# Varying a nanobody against MraZ

Our target was MraZ, a transcriptional regulator from Rhodobacterales. The site combined hydrophobic side chains on helices and strands with many acidic groups and a few basic ones. Every structure and binding outcome I describe was computed, not measured.

The target sequence: MTREFFGDAHNKVDAKGRVSIPASYRRVLQAGDPEWKEGLNPNLVIVYGDKSRNFLECFTMEAIAEVQAKIRKKPRGSKQRRALQRLYNGNAYPTSVDETGRLVLPKKLIEKIGLDGIAYFIANGDTFEIWNPETYEQEEYGDLEADDDFDPNADPSIYLDGDEEE

The starting nanobody: QLQLVESGGGLVQPGGSLRLSCEASGFDFDNAWMAWYRQAPGKQRELVAFIIAGSIPFYADSVKGRFTISRDNAKNTVYLQMNSLRPEDTAIYYCAKLRYGVSSGRPSYWGKGTPVTVSS

Computed backbone of the complex, before any changes:
């Protein structure tokens, strides 16, 4: 039993931006929310990023806290810390999943990633992603399987851990 | 028709300098995250430096203080200034366009590479 998401799904997005999430994702959001109790909606943070991003990255409250803790290890006032805080705090939308398992996406996020009636959900470990299905098919994501020649040390995410003195 | 064309590689003595350039076309360069990777013979390709849309650079520990990544959005070009070169910097250097975010497992597009040899 894990605080990780599994699986994918296609779900309809209605005219008000409501979309059901996979039922298993809701349980992961609950498990990853330190403030969740019965009767409350589980919280999440949607990081939509800068103009370079064509998808929404959805974090449990625990997962986003870990990213924020890593960002805070960078020197206060540095350009790197400021840039990361704008991407992960400024370009982020806190929200919750309602009692019926629906997420409400603001119009600006729907327009940003070009949703047209259908959203594609895919798990990515301790996050999940929301895509326009056609955009997802067009973009190649790297395969992280063991036989891929891509070195894990080449992933830019390692810079969240590495620059504590700068 | 995405294109990344690297140039500026060559043979240089230890302690020397080179400036690599990467001209980009076919995408919104101003908003892209751009990177330099390198691959030494028999090794896996490794990240050297990347630069996000706001021109904020990030560096691997092995090159920090010696290499400088920069971008010129008017020319759709990203640069890597390499100073105090060492024999272990010998590699083919690749320009790459990155996907945004910490979940990216690989760049979305690679250049063909430019070889750099540092030898006495």
């Amino acid at each position: 039993m894990t605080r990780e998401f599994f699986g994918d799904a296609h779900n309809k997005v209605d005219a008000k931006g409501r979309v059901s999430i996979p039922a298993s994702y809701r349980r992961v959001l609950q498990a990853g929310d330190p403030e969740w109790k019965e009767g409350l909606n589980p919280n999440l943070v949607i990081v939509y990023g800068d103009k370079s991003r064509n998808f929404l990255e959805c974090f449990t409250m625990e997962a986003i806290a870990e990213v924020q803790a890593k960002i805070r290890k960078k020197p206060r006032g540095s350009k790197q810390r400021r840039a990361l805080q704008r991407l992960y705090n400024g370009n982020a939308y806190p929200t919750s999943v309602d009692e019926t398992g629906r997420l409400v996406l603001p119009k600006k996020l729907i327009e940003k990633i070009g949703l047209d009636g259908i959203a594609y959900f895919i798990a990515n470990g301790d996050t999940f992603e929301i895509w326009n299905p056609e955009t997802y098919e067009q973009e190649e994501y790297g395969d992280l399987e063991a036989d891929d020649d891509f070195d894990p040390n080449a992933d830019p995410s390692i810079y969240l851990d590495g620059d504590e003195e700068e | 028709q995405l294109q990344l064309v690297e140039s500026g590689g060559g043979l240089v003595q230890p302690g020397g300098s080179l400036r690599l350039s990467c001209e980009a076309s076919g995408f919104d360069f101003d908003n892209a995250w751009m990177a330099w990777y390198r691959q030494a013979p028999g090794k896996q390709r490794e990240l050297v430096a990347f630069i996000i849309a706001g021109s904020i650079p990030f560096y691997a520990d092995s090159v920090k203080g010696r290499f400088t990544i920069s971008r010129d959005n008017a020319k759709n070009t990203v640069y890597l200034q390499m100073n105090s070169l060492r024999p272990e910097d010998t590699a083919i250097y690749y320009c790459a366009k990155l996907r945004y975010g910490v979940s990216s497992g690989r760049p979305s597009y690679w250049g063909k590479g430019t070889p750099v040899t540092v030898s006495s």

Numbering is sequential along each chain and follows no antibody scheme. At the start, the nanobody's CDR1 loop met target Asp50 and Leu87, CDR2 lay along the helix around target Gln80, and CDR3 and the framework extended the interface. Each candidate was built on the best design so far, the baseline, and compared with it.

## G101S and S103N

For the binder carrying G101S and S103N, predicted association was favored over the starting design. In CDR3, Ser103 had only grazed the target, whereas Asn103 hydrogen-bonded to target Asp126, Thr127 and the Asn124 backbone. Position 101 stayed in light contact. The amide's longer reach plausibly helped, though the mutations were not separated. Both were kept.

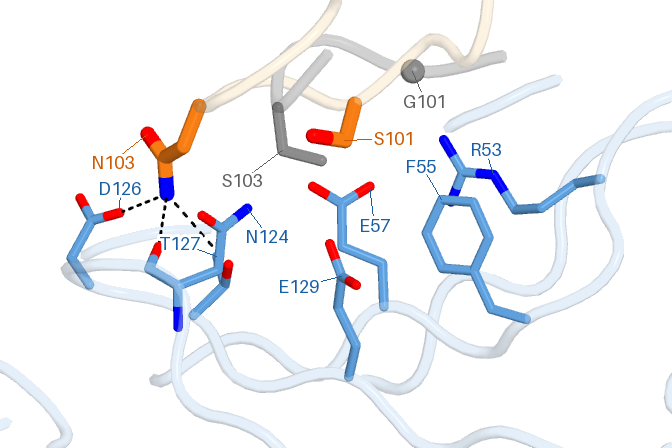
S103N and G101S, with old side chains gray, new ones orange, and target residues including Asn124, Asp126 and Thr127 blue. Only one of the repeated predictions is pictured each time, with dashes for its possible hydrogen bonds; some don't hold up in repeat predictions, and the text doesn't count them.

## P107S and Y109M

Modelled binding after P107S and Y109M was better than the baseline's. In CDR3, Pro107 had rested against target Phe150, while Ser107 merely brushed target Asp143. Tyr109 had skimmed an acidic stretch, and Met109 made no lasting contact. Framework Leu47 and Ala60 gained packing on target Tyr159, which may have outweighed the losses. Both mutations went forward.

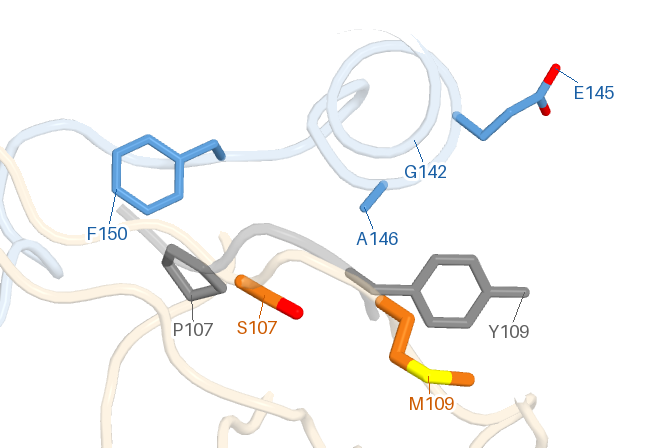
P107S and Y109M beside target Gly142, Glu145 and Phe150.

## N103H and S108W

With N103H and S108W, binding was expected to decrease relative to the baseline. His103 kept a hydrogen bond to target Asp126 and reached target Phe59, Val67 and Tyr88, but gave up asparagine's bonds to Asn124 and Thr127. Trp108, also in CDR3, hardly engaged. The new contacts may not have repaid the lost bonds.

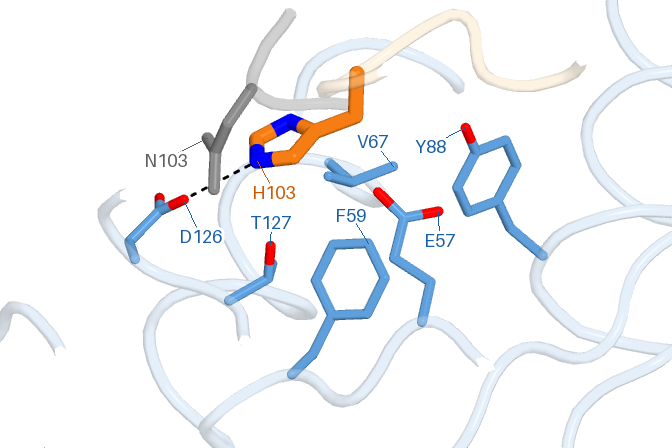
N103H near target Phe59, Val67 and Asp126, with the old binder laid onto the new pose.

## F50R and S108T

If I had to sum up the prediction for F50R and S108T, it'd be far worse. Phe50 in CDR2 had packed against target Pro156 and Tyr159, while Ser108 was peripheral. The variant could not be placed reliably, so I can only infer that a charge suited this hydrophobic contact poorly.

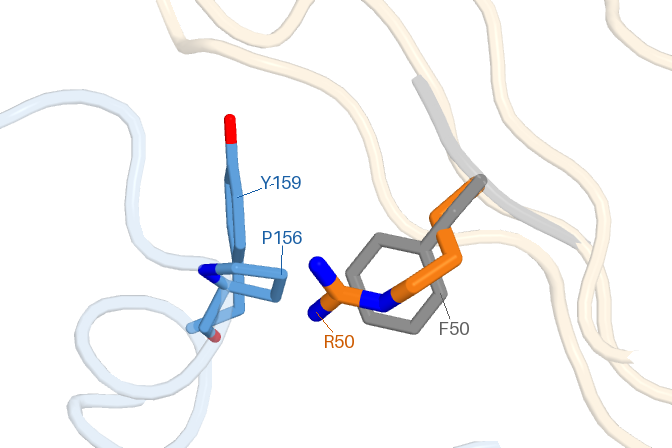
F50R laid onto the earlier pose, beside target Pro156 and Tyr159.

## F50Y and S108N

With F50Y and S108N, computed association was strongly disfavored relative to the baseline. Again no dependable pose emerged. Tyrosine retained the ring that had met target Pro156 and Tyr159, but its hydroxyl may have been hard to accommodate. I cannot exclude a cost from Asn108.

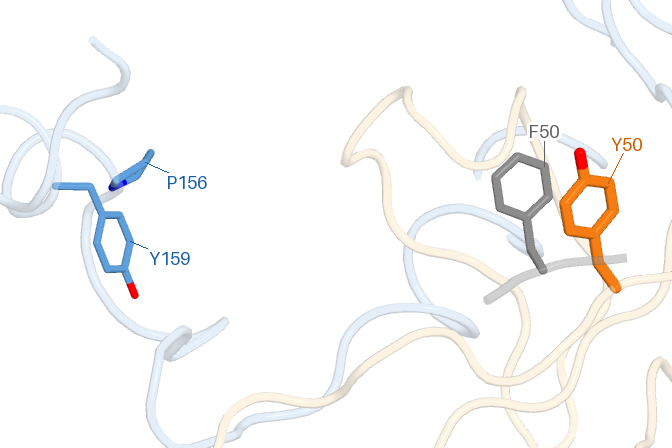
F50Y beside target Pro156 and Tyr159.

## A53P and G105I

Predicted binding after A53P and G105I was better than the baseline's. Pro53 in CDR2, like alanine, only grazed target Asp50. In CDR3, Ile105 brushed target Ile158, losing glycine's backbone hydrogen bond to target Asp155. The pose shifted, and binder Tyr100 gained hydrogen bonds and packing with target Asp50, so the benefit may have been indirect. Both mutations were kept.

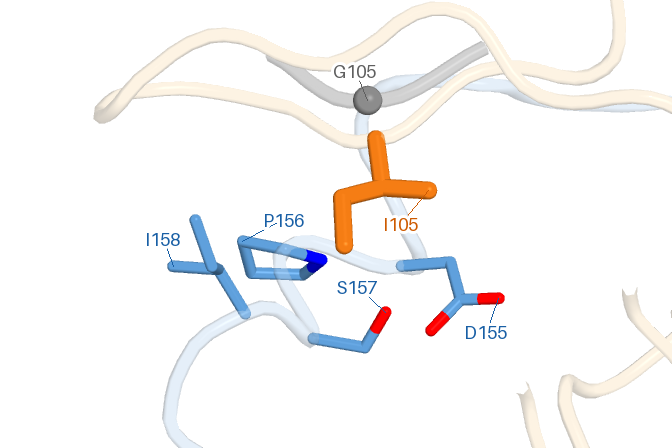
G105I beside target Asp155, Pro156 and Ile158.

## W33Y and I105L

Once W33Y and I105L were introduced, binding was expected to fall below the baseline. In CDR1, Tyr33 preserved the hydrogen bond to target Asp50 but traded tryptophan's packing on target Leu87 for Asp50 and Ser52. Leu105 reached target Pro156. Binder Tyr100 lost its hold on target Asp50, one possible cost.

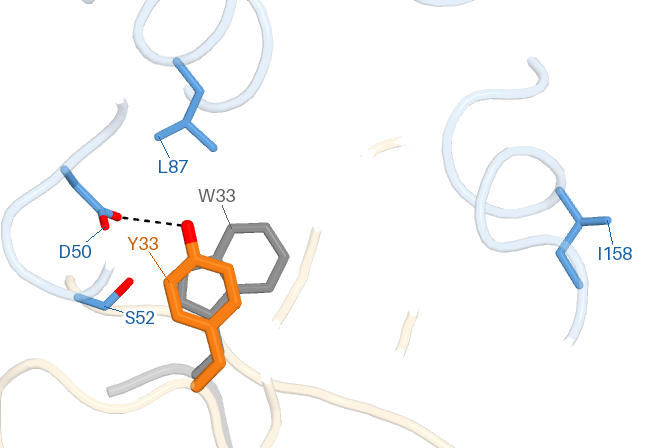
W33Y among target Asp50, Ser52 and Leu87.

## L98I

In a word, the prediction for L98I was better. Neither side chain at this CDR3 position touched the target steadily. Binder Trp33 gained a hydrogen bond to target Ser52, while binder Tyr100 and Arg106 lost contacts with target Asp50 and Asp143, respectively. The contacts did not clearly explain the gain. Ile98 joined the baseline.

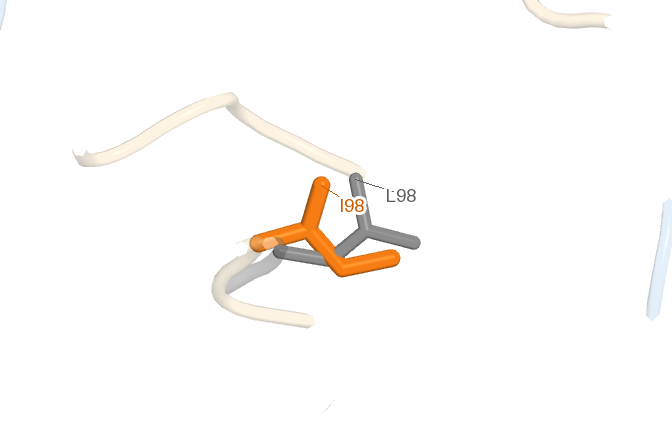
L98I, with no target residue close enough to draw.

## Y100F and V102L

For the candidate carrying Y100F and V102L, modelled association was heavily disfavored against the baseline. Phe100 kept the backbone hydrogen bond to target Arg53 and met target Pro156. Val102 had nestled against target Glu57, Phe59 and Val67, its backbone bonding to Glu57. Leu102 retained only Val67 of these, reaching target Tyr88 and Leu160 instead. Perhaps leucine was too long for valine's niche.

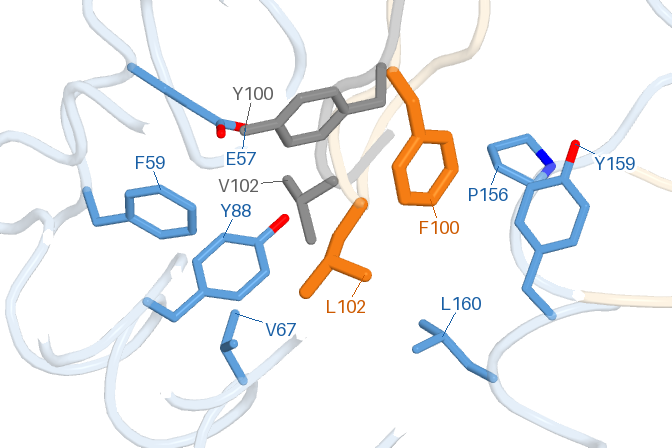
V102L and Y100F near target Glu57, Phe59, Val67 and Pro156.

## S101E and N103D

Computed binding after S101E and N103D was far worse than the baseline's, and no trustworthy pose was found. Ser101 had sat near target Glu57 and Glu129, and Asn103 had bonded to target Asp126. Adding carboxylates among these acids probably caused repulsion.

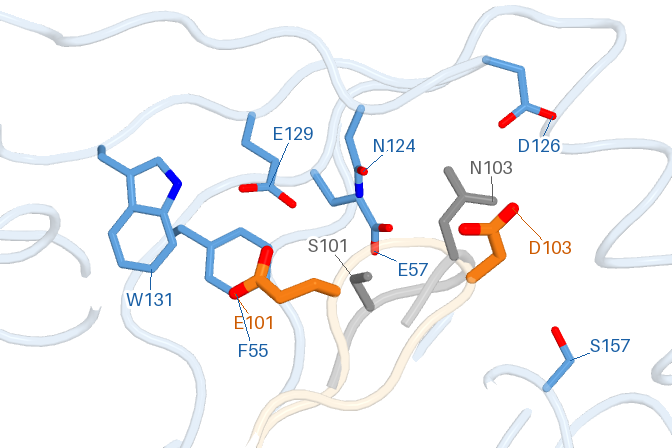
S101E and N103D laid onto the earlier pose, near target Glu57, Asp126 and Glu129.

## R106E

With R106E, binding was expected to drop sharply from the baseline. Arg106 in CDR3 had formed a salt bridge with target Glu140. The variant had no reliable placement, but reversing the charge likely turned attraction into repulsion.

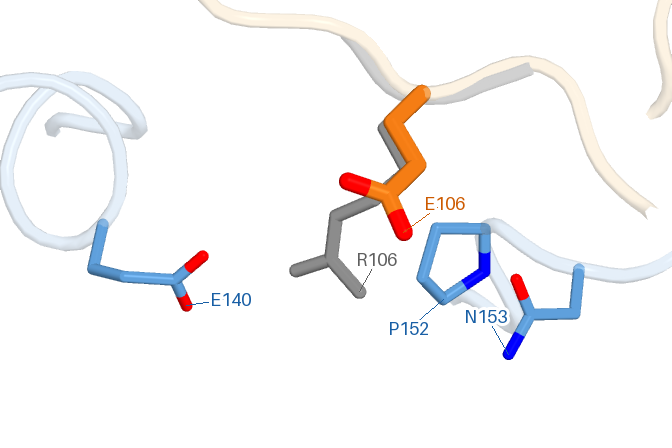
R106E laid onto the earlier pose, near target Glu140, Pro152 and Asn153.

## W33N and V102H

My summary of the prediction for W33N and V102H would be much worse. Asn33 kept the hydrogen bond to target Ser52 but lost tryptophan's contacts with target Asp50 and Leu87. His102 preserved most of valine's contacts, although binder Ile105 came away from target Tyr159. Losing the large ring was a plausible cause, though not an isolated one.

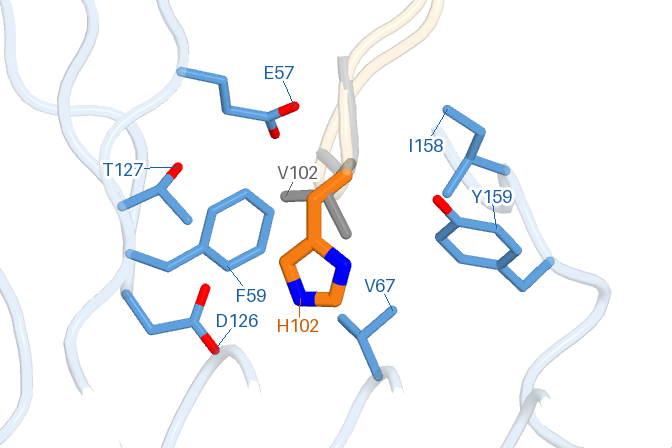
V102H beside target Glu57, Phe59 and Val67.

## Y100W

For the binder carrying Y100W, predicted association was on par with the baseline. Trp100 retained the backbone bond to target Arg53, hydrogen-bonded to target Ser52, and packed against target Gly49, Arg53, Leu87 and Tyr88. More contact brought no evident advantage, and tyrosine stayed.

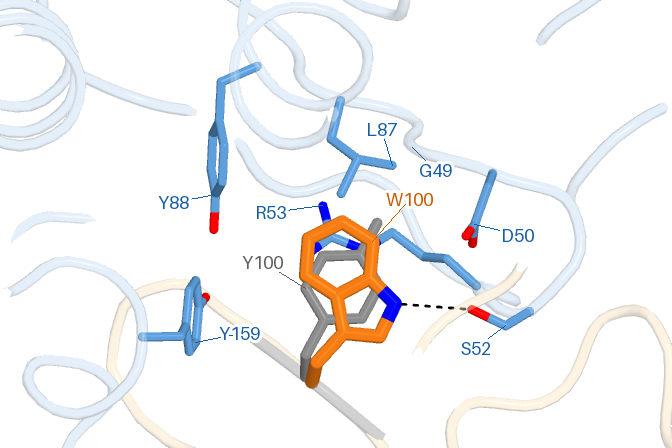
Y100W among target Ser52, Arg53, Leu87 and Tyr88.

## Y100G and V102L

Modelled binding after Y100G and V102L was worse than the baseline's. Gly100 still bonded to target Arg53, but the pose shifted. Leu102 moved to target Leu84 and Tyr88, and binder Asn103 lost its bonds to target Asn124 and Asp126. Both leucine candidates thus left valine's niche, though neither tested that mutation alone.

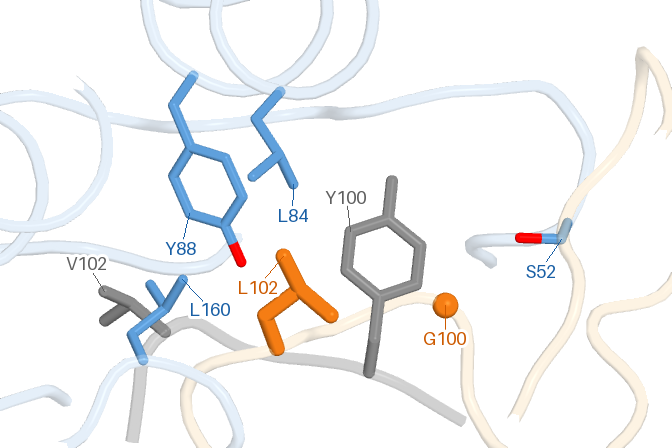
V102L and Y100G near target Leu84 and Tyr88, with the old binder laid onto the new pose.

## Y100R

Once Y100R was introduced, binding was expected to fall far below the baseline. In a shifted pose, Arg100 contacted target Phe55 and Tyr88 but lost the backbone bond to target Arg53, and now sat near that residue's positive charge. Local repulsion seemed likely, even on this largely acidic target.

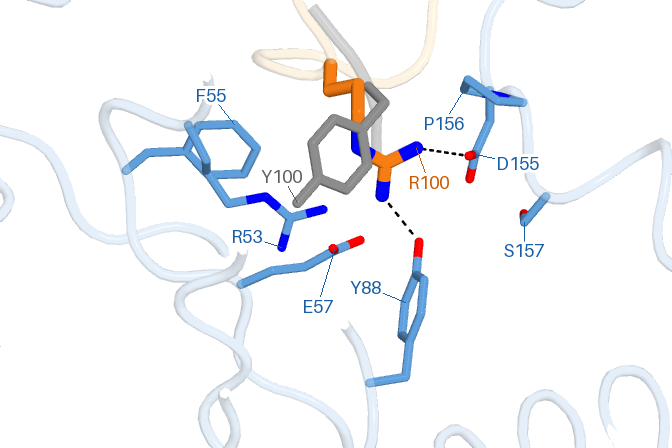
Y100R near target Arg53, Phe55 and Tyr88.

## I56S

Put briefly, the prediction for I56S was far worse. Ile56 in CDR2 had lain against target Lys79, Gln80 and Ala83. No convincing pose remained, and small, polar serine presumably could not cover that helical surface.

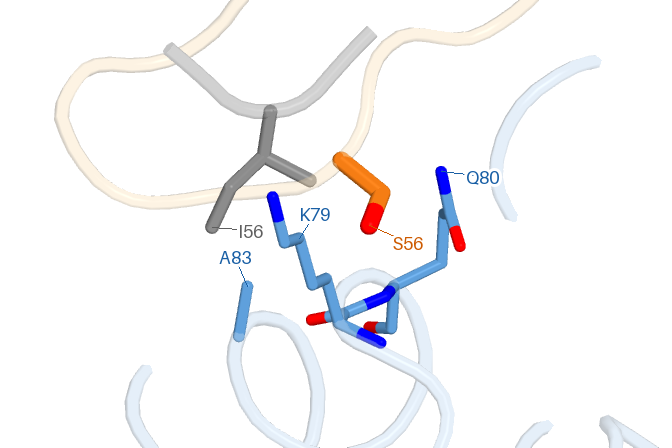
I56S laid onto the earlier pose, beside target Lys79, Gln80 and Ala83.

## W33Y and I56V

With W33Y and I56V, computed association was level with the baseline. Val56 covered the same helical residues as isoleucine, consistent with a need for hydrophobic packing. Tyr33 again bonded to target Asp50 without reaching target Leu87, and binder Val102 gained a backbone bond to target Ser157. Neither mutation was kept.

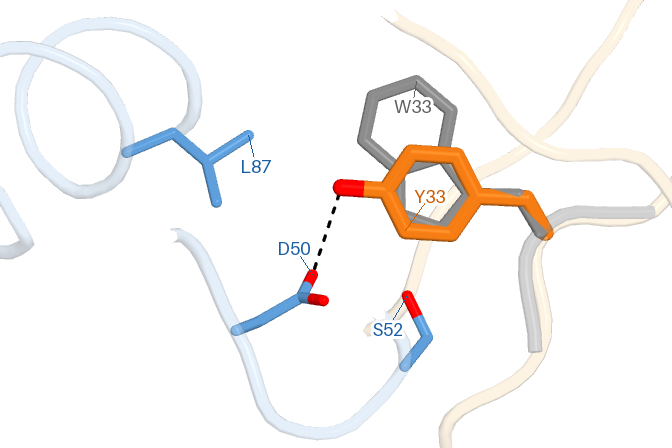
W33Y beside target Asp50, Ser52 and Leu87.

## F50Y and N103D

Predicted binding after F50Y and N103D was much worse than the baseline's. The pose shifted, and binder positions 50 and 58 both lost their packing on target Tyr159. Asp103 found a salt bridge with target Lys70, but lost asparagine's hydrogen bonds and lay near the like-charged target Asp126. Either mutation could have been costly.

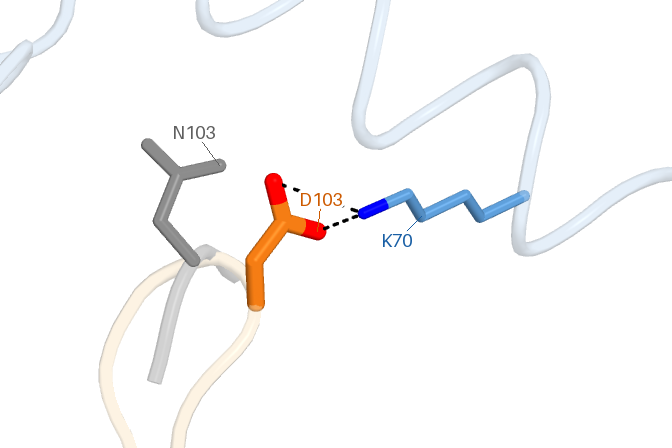
N103D near target Lys70, with the old binder laid onto the new pose.

## A53P, L98I, G101S, S103N, G105I, P107S and Y109M together

The best design overall was the baseline established by L98I. It carried these seven mutations and was predicted to bind far better than the start.

Its sequence: QLQLVESGGGLVQPGGSLRLSCEASGFDFDNAWMAWYRQAPGKQRELVAFIIPGSIPFYADSVKGRFTISRDNAKNTVYLQMNSLRPEDTAIYYCAKIRYSVNSIRSSMWGKGTPVTVSS

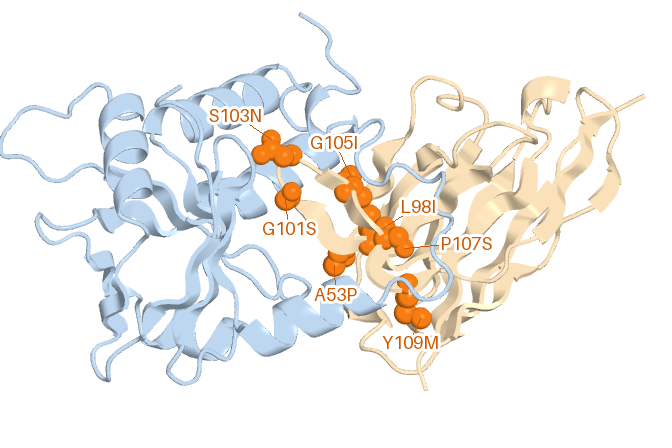
The whole final complex, with the target pale blue, the binder pale orange, and side chains that differ from the start as orange spheres.

So what did this target want? In CDR2, the predictions favored hydrophobic packing, with Phe50 against target Tyr159 and isoleucine or valine at 56 against the helix around target Gln80. In CDR1, they favored an aromatic hydrogen-bond donor at 33 facing target Asp50: tryptophan, with tyrosine tolerated in one pairing.

In CDR3, they favored tyrosine or tryptophan at 100, compact Val102 against target Phe59 and Val67, and neutral Asn103 bonding to target Asn124 and Asp126. Binder Arg106 paired with target Glu140, as did Arg99, which was never varied. Ile98 helped without steady contact.

Several of these preferences rested on paired mutations, as did the cautions against tyrosine or arginine at 50, leucine at 102, and acids at 101 and 103. Single mutations gave the clearest advice: the predictions favored keeping serine away from 56, arginine away from 100, and glutamate away from 106.